Our target is macrophage migration inhibitory factor from the pig, Sus scrofa.

Target sequence: MPMFVVNTNVPRASVPDGFLSELTQQLVQAMGKPAQYIAVHVVPDQLMAFGGSSEPCALCSLHSIGKIGGAQNRSYSKLLCGLLAERLRISPDRIYINYYDMNAANVGWNGSTFA

Starting antibody Fv, with VH and VL each numbered sequentially: VH: EVKLHQSGAELVNPGASVKISCKAPGYDPTMPFTEWVKQRPGHGLEWIGEIDPVWGTTNYNEKFKDKATFTADTSSNTAYMQLSSLTSDDSAVYYCAKQRFGYWGQGTTVTVSS VL: DIELTQSPSSMYASLGERVTITCKASQDIRRWLNWFQQKPGKSPKTLIYHARLLMDGVPSRFSGSGSGQDYSLIISSLEFEDMGIYYCLQSYKSPSTFGGGTKLELK

Modelled complex:
Amino acid sequence: MPMFVVNTNVPRASVPDGFLSELTQQLVQAMGKPAQYIAVHVVPDQLMAFGGSSEPCALCSLHSIGKIGGAQNRSYSKLLCGLLAERLRISPDRIYINYYDMNAANVGWNGSTFA
Amino acid sequence: EVKLHQSGAELVNPGASVKISCKAPGYDPTMPFTEWVKQRPGHGLEWIGEIDPVWGTTNYNEKFKDKATFTADTSSNTAYMQLSSLTSDDSAVYYCAKQRFGYWGQGTTVTVSS
Amino acid sequence: DIELTQSPSSMYASLGERVTITCKASQDIRRWLNWFQQKPGKSPKTLIYHARLLMDGVPSRFSGSGSGQDYSLIISSLEFEDMGIYYCLQSYKSPSTFGGGTKLELK
């Protein structure tokens, strides 16, 4: 059930074709979760500031049932900040990623929960 | 730390071609492009272009578009630059770089004989 | 093409001195600027990426600052090993371009 959301002020035209597929594939490898259960959402063109500046930035969340923890999150931060820097040209020091370890009872899918 | 290994020095005749390799330890999706740079005394450093073999993207500096051709072998994590129709102006040290010039290869000296 | 103008083109400085090298871009490059050092006969070594971020293994006496069009490399206390030529480069827009270099020599 990984859900990765990127909110950014980067224009839609600057998001390369294939970026969603790349994020999905990299999350499969980093988290060991099947691609069919991974959702990625890139939200461009947003009114945002980071440190009082409107330069490119991103506010992100990664929700997962398990696979969230100190060492794992440091590894995810390196990967995801690197991809956002390379593909969207967002400086890594202008990216926040919140990590959420979800209880399976609090995640709905296919008319039920994962509990 | 990324270690880039380039092929050795080349001494070539005018009009010939040369192919320089740049081997990386592995593919890193956060550093997909291999950059190529020319350095000559009195001419500074010049960006030749770049290749991302996984996305199939090449970008050439217009100045070098008819001089350089980029290829790559993803199975060996090796990028290549071919320089064609060599003249004395092509005598230089050529570098590869990764992570948008965060890491540099050791350089390959090309000398075009007169 | 984005031009990068480095100042000074060369300088002499004493050990322990604070050294500042500047790089001015012809347009806003949004901190996509690297600083690298090159010693004679050696390959480039990047010190600073994205204007302000230190590469792993680079001494903390090196720092970068700036935004927009105006950037600086600062060596807080010059050491003997810091001699060489310093370059800025931008990777904001194609073609990537380089400054002309600053040769740093000891007095």

Every structure and every effect on binding here is computed, and none has been measured.

We begin in CDR-L3, where the VL S91R substitution is predicted to reduce affinity. The serine hydrogen-bonds to target R89, including through its backbone. With arginine, the antibody can no longer be placed with confidence, perhaps because a long, positive side chain crowds that target arginine. The starting design remains the current lead.

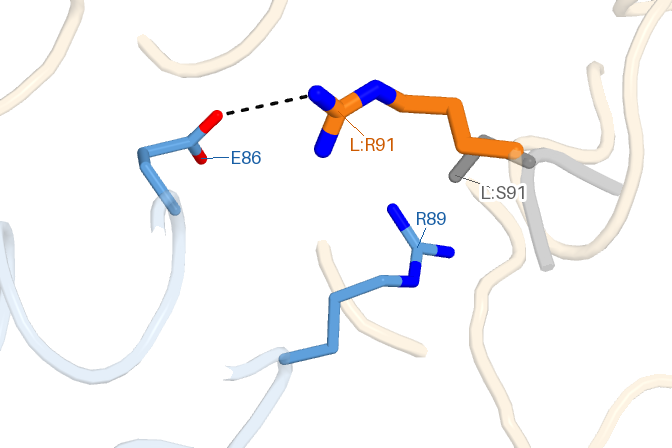
VL S91R beside target E86 and R89, with the old side chain in gray, the new one in orange and target residues in blue. Here and below, any dashes link polar atoms that lie close in one sampled model; the text counts only contacts that most of the models share.

If we apply VH F33I, binding is predicted to go up. Either side chain in this CDR-H1 position only grazes target E86 and R87, so the gain may be indirect. VH P29 picks up target L79 and VH R100 gains a hydrogen bond to the backbone of target E86, although VL R31 loses its salt bridge to target D93. We carry this swap forward.

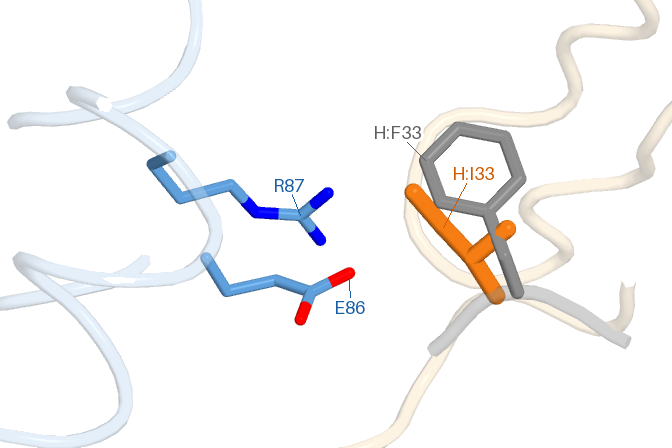
VH F33I with target E86 and R87.

Next come VH P32N and VL H50F together, and their predicted effect on binding is strongly negative. In the current lead, the proline rests against target E86 and the histidine hydrogen-bonds to target S91. Asparagine would loosen CDR-H1, and phenylalanine cannot make that bond. But the modelled complex is unreliable, and we cannot assign the loss to either swap. We keep neither.

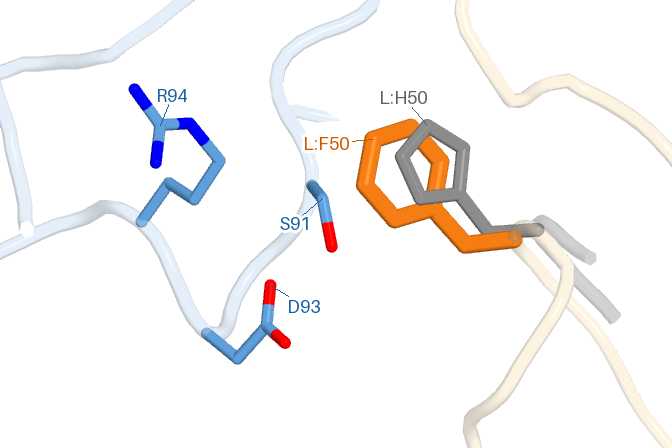
VL H50F with target S91, D93 and R94.

VH P29I, applied to the current lead, yields a much looser predicted binder. The proline sits against Q26 and L79 on the target's helices, and without it no dependable binding arrangement emerges. Isoleucine is also hydrophobic, so I infer that the ring's shape or its hold on the backbone matters. Proline stays.

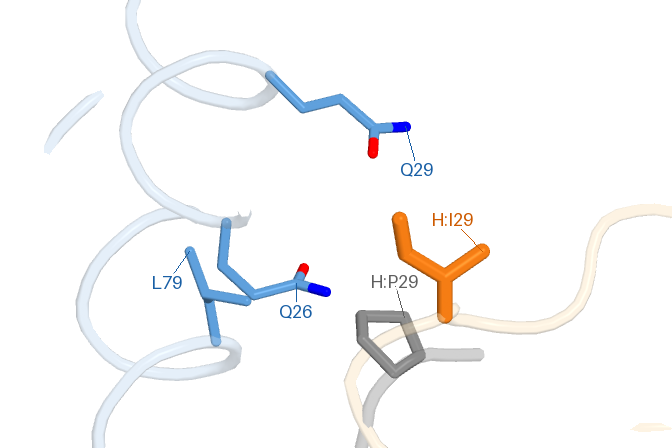
VH P29I with target Q26, Q29 and L79.

The paired substitutions VH T30I and VH R100S sharply reduce predicted affinity. The threonine lies against target L79 and G82, while the arginine, in CDR-H3, forms a salt bridge with target E86. Serine has neither the reach nor the charge for that job. Still, the new placement is too uncertain to read and both residues change at once, so the cause stays open. We drop the pair.

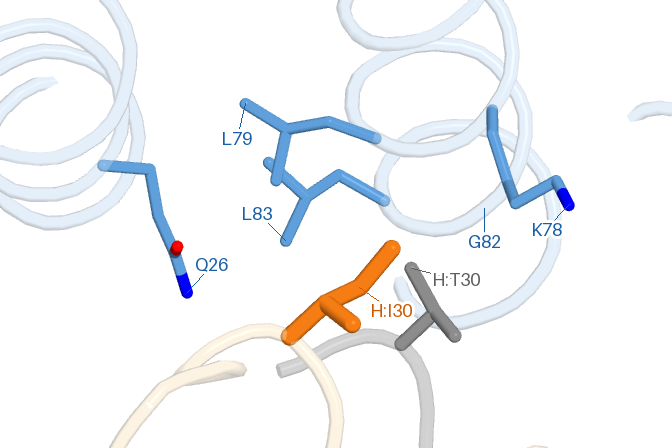
VH T30I with target Q26, K78, L79, G82 and L83.

If we make VH W55Y in CDR-H2, predicted binding goes up a great deal. Tryptophan covers target P16, G18, E22 and R87. Tyrosine keeps all of that packing and adds hydrogen bonds to target E22 and R87. A ring tipped with a hydroxyl seems well suited to a patch that mixes nonpolar surface with charged groups. This becomes the current lead.

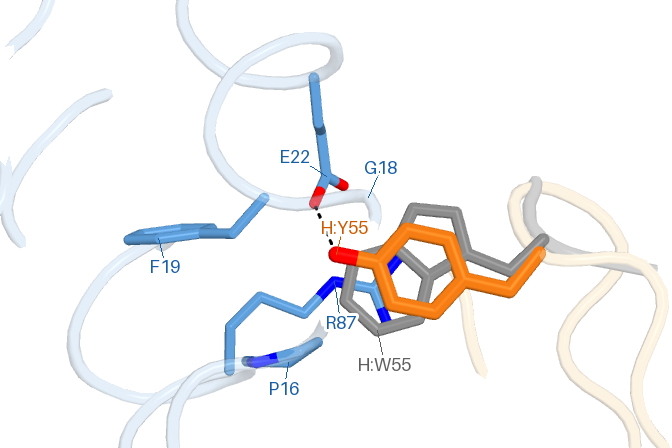
VH W55Y with target P16, G18, F19, E22 and R87.

The effect of VL R31G on binding is predicted to be roughly neutral. This CDR-L1 arginine pairs with target E55 but also sits near the positive target R94, and glycine makes no lasting contact. Meanwhile, VL R52 engages target S91 and D93, and VL S91 loses a hydrogen bond to target R89. Gains and losses plausibly cancel, and the current lead stands.

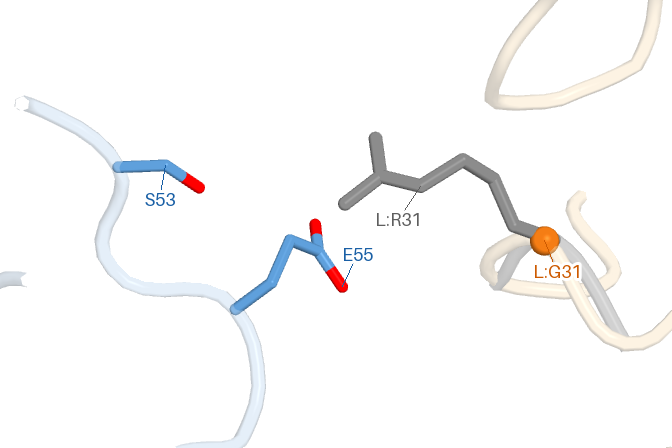
VL R31G with target S53 and E55.

VL W32I and VL H50Y, applied together, yield a tighter predicted binder. Isoleucine keeps the tryptophan's contact with target R89 but gives up I90. Where histidine reaches only target S91, tyrosine lies along R89, I90, S91 and P92 and hydrogen-bonds to the backbone of target A85. VL R52 also forms a salt bridge with target D93. The smaller residue may make room for the tyrosine, though we cannot divide the credit. Both swaps go forward.

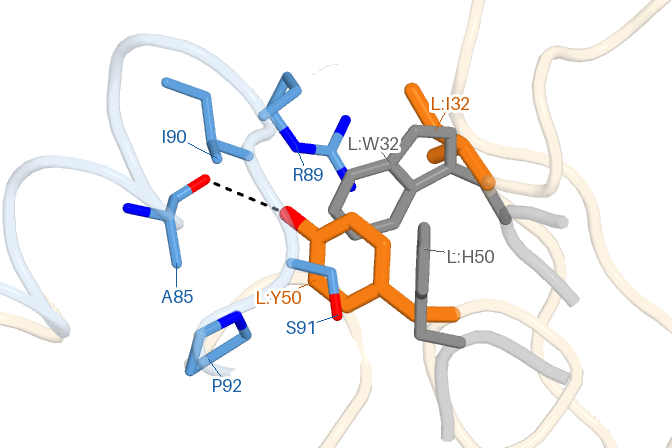
VL H50Y and VL W32I with target A85, R89, I90, S91 and P92.

The VH P29T substitution greatly reduces predicted affinity. Threonine still touches target Q26 and even hydrogen-bonds to it, but the contact with target L79 disappears. As with isoleucine, losing the rigid ring may be the underlying problem, and a new hydrogen bond does not make up for it. We keep proline.

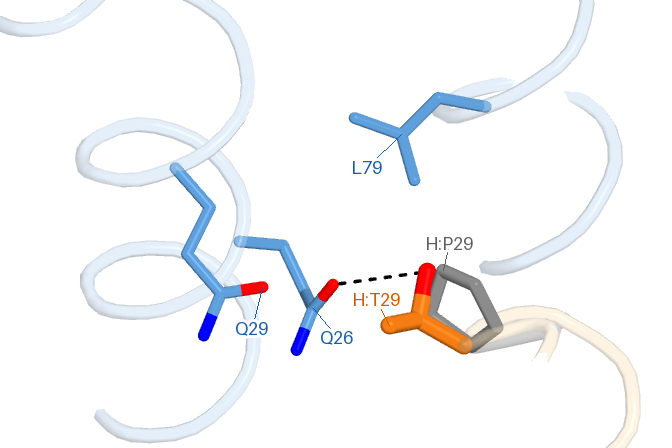
VH P29T with target Q26, Q29 and L79.

If we apply VH I33F and VL Y50H, restoring both starting residues, binding is predicted to go down steeply. VH position 33 remains at the margin of the contact, while histidine retreats to target S91 alone. VH Y55 loses its hydrogen bond to target R87, and VH R100 and VL S91 both lose interactions with target R89. This fits a role for the tyrosine's broad coverage, but the phenylalanine may share the blame. The current lead is unchanged.

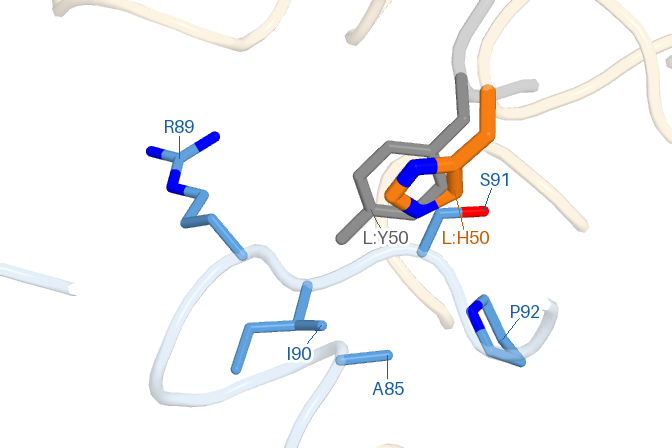
VL Y50H with target A85, R89, I90, S91 and P92.

For VH Y55L with VL R30F, the predicted effect on binding is about neutral. Leucine retains packing on target P16, G18 and R87, but loses the hydrogen bonds to E22, R87 and the F19 backbone. Phenylalanine settles against target P56, which the arginine only brushes. Elsewhere, VH P32 reaches target R87 and VL Y50 hydrogen-bonds to target R89. These gains may offset the lost bonds, or those bonds may matter less than they appear to. We adopt neither swap.

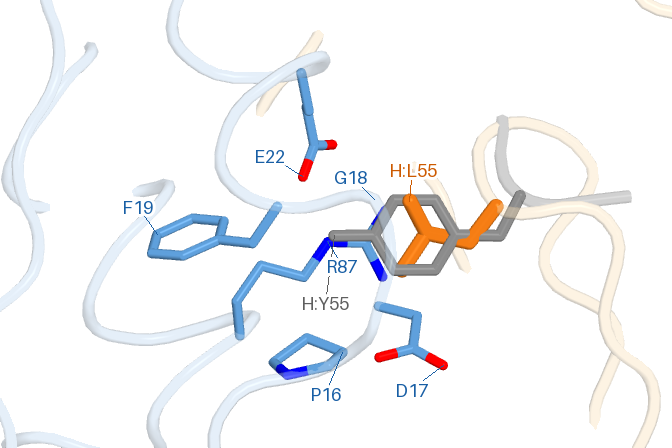
VH Y55L with target P16, D17, G18, F19, E22 and R87.

VH R100E, applied alone, yields a looser predicted binder. Arginine pairs with target E86 while tolerating the like charge of target R89. Glutamate reverses this, pairing with R89 and facing repulsion from E86. It also gives up packing on both and the hydrogen bond to the E86 backbone, which probably explains why the trade is uneven. Arginine stays.

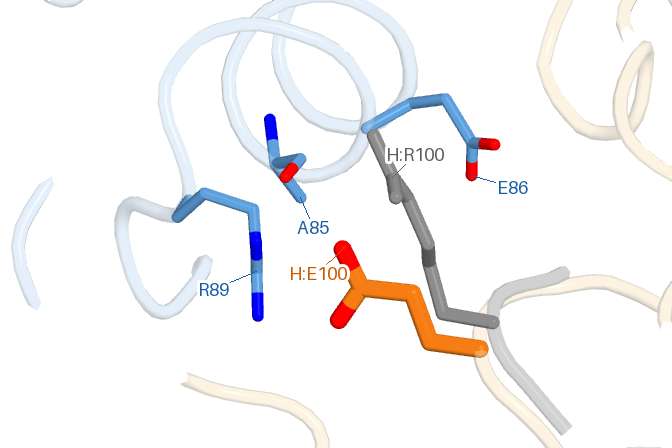
VH R100E with target A85, E86 and R89.

The substitutions VH P29K and VL R52H together are predicted to reduce affinity severely. Lysine preserves the contacts with target Q26 and L79 and adds a hydrogen bond to target Q29. Histidine turns the salt bridge with target D93 into a hydrogen bond, and VL R31 loses its bridge to target E55. The result is consistent with a need for proline, but the lost charge pairs could also account for it. We discard both.

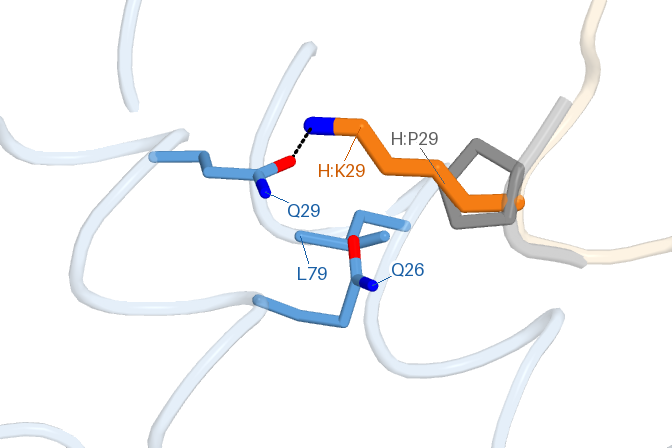
VH P29K with target Q26, Q29 and L79.

If we apply VL I32L, predicted binding stays essentially flat. Both isomers rest against target R89, so the branching of this side chain seems to matter little. The current lead keeps isoleucine.

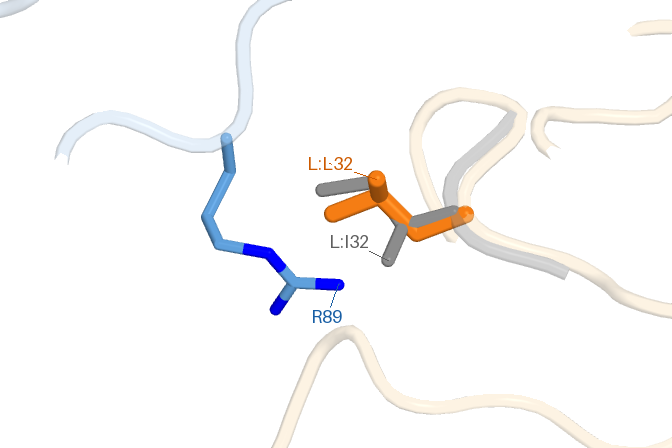
VL I32L with target R89.

The effect of VH T30D on predicted binding is negative. Aspartate gains a salt bridge with target K78 and stays against G82, but it loses the threonine's contact with target L79. A charge beside that leucine is probably a poor exchange for threonine's methyl group. We keep threonine.

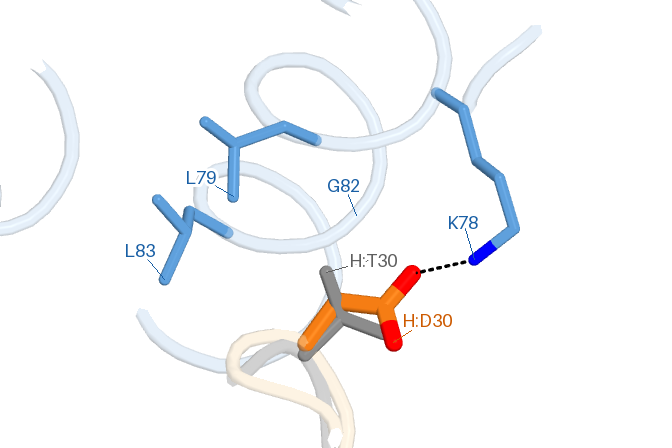
VH T30D with target K78, L79, G82 and L83.

That leaves the design from round eight as the best overall, carrying VH F33I, VH W55Y, VL W32I and VL H50Y. It is predicted to bind far better than the starting antibody, and its interface is modelled with confidence.

Final sequences: VH: EVKLHQSGAELVNPGASVKISCKAPGYDPTMPITEWVKQRPGHGLEWIGEIDPVYGTTNYNEKFKDKATFTADTSSNTAYMQLSSLTSDDSAVYYCAKQRFGYWGQGTTVTVSS VL: DIELTQSPSSMYASLGERVTITCKASQDIRRILNWFQQKPGKSPKTLIYYARLLMDGVPSRFSGSGSGQDYSLIISSLEFEDMGIYYCLQSYKSPSTFGGGTKLELK

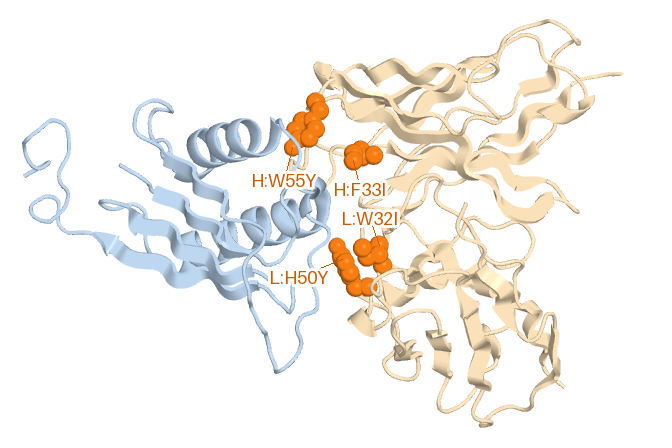
The whole final complex, with the target in pale blue, the binder in pale orange and side chains that differ from the start as orange spheres.

So what does this target want? On its helices, the predictions favor proline at VH 29 against target Q26 and L79, with threonine at VH 30 against L79 and G82. They favor arginine at VH 100 for target E86, and isoleucine over phenylalanine just behind the contact at VH 33. Tyrosine at VH 55 combines packing with hydrogen bonds around target E22 and R87, although leucine holds level when accompanied by VL R30F. VH P32 and VH D52 also contact target E86 and R87 respectively, but neither is tested alone.

Along the target's R89 to D93 loop, the predictions favor tyrosine at VL 50 paired with isoleucine or leucine at VL 32, and a small, polar serine at VL 91. VL R52 supplies a salt bridge to target D93, while VL R31 appears dispensable.

The predictions argue against replacing VH P29, putting an acid at VH 30 or VH 100, or putting arginine at VL 91. Above all, they favor polar contacts that add to existing packing, since a hydrogen bond or salt bridge gained at its expense repeatedly fails to pay.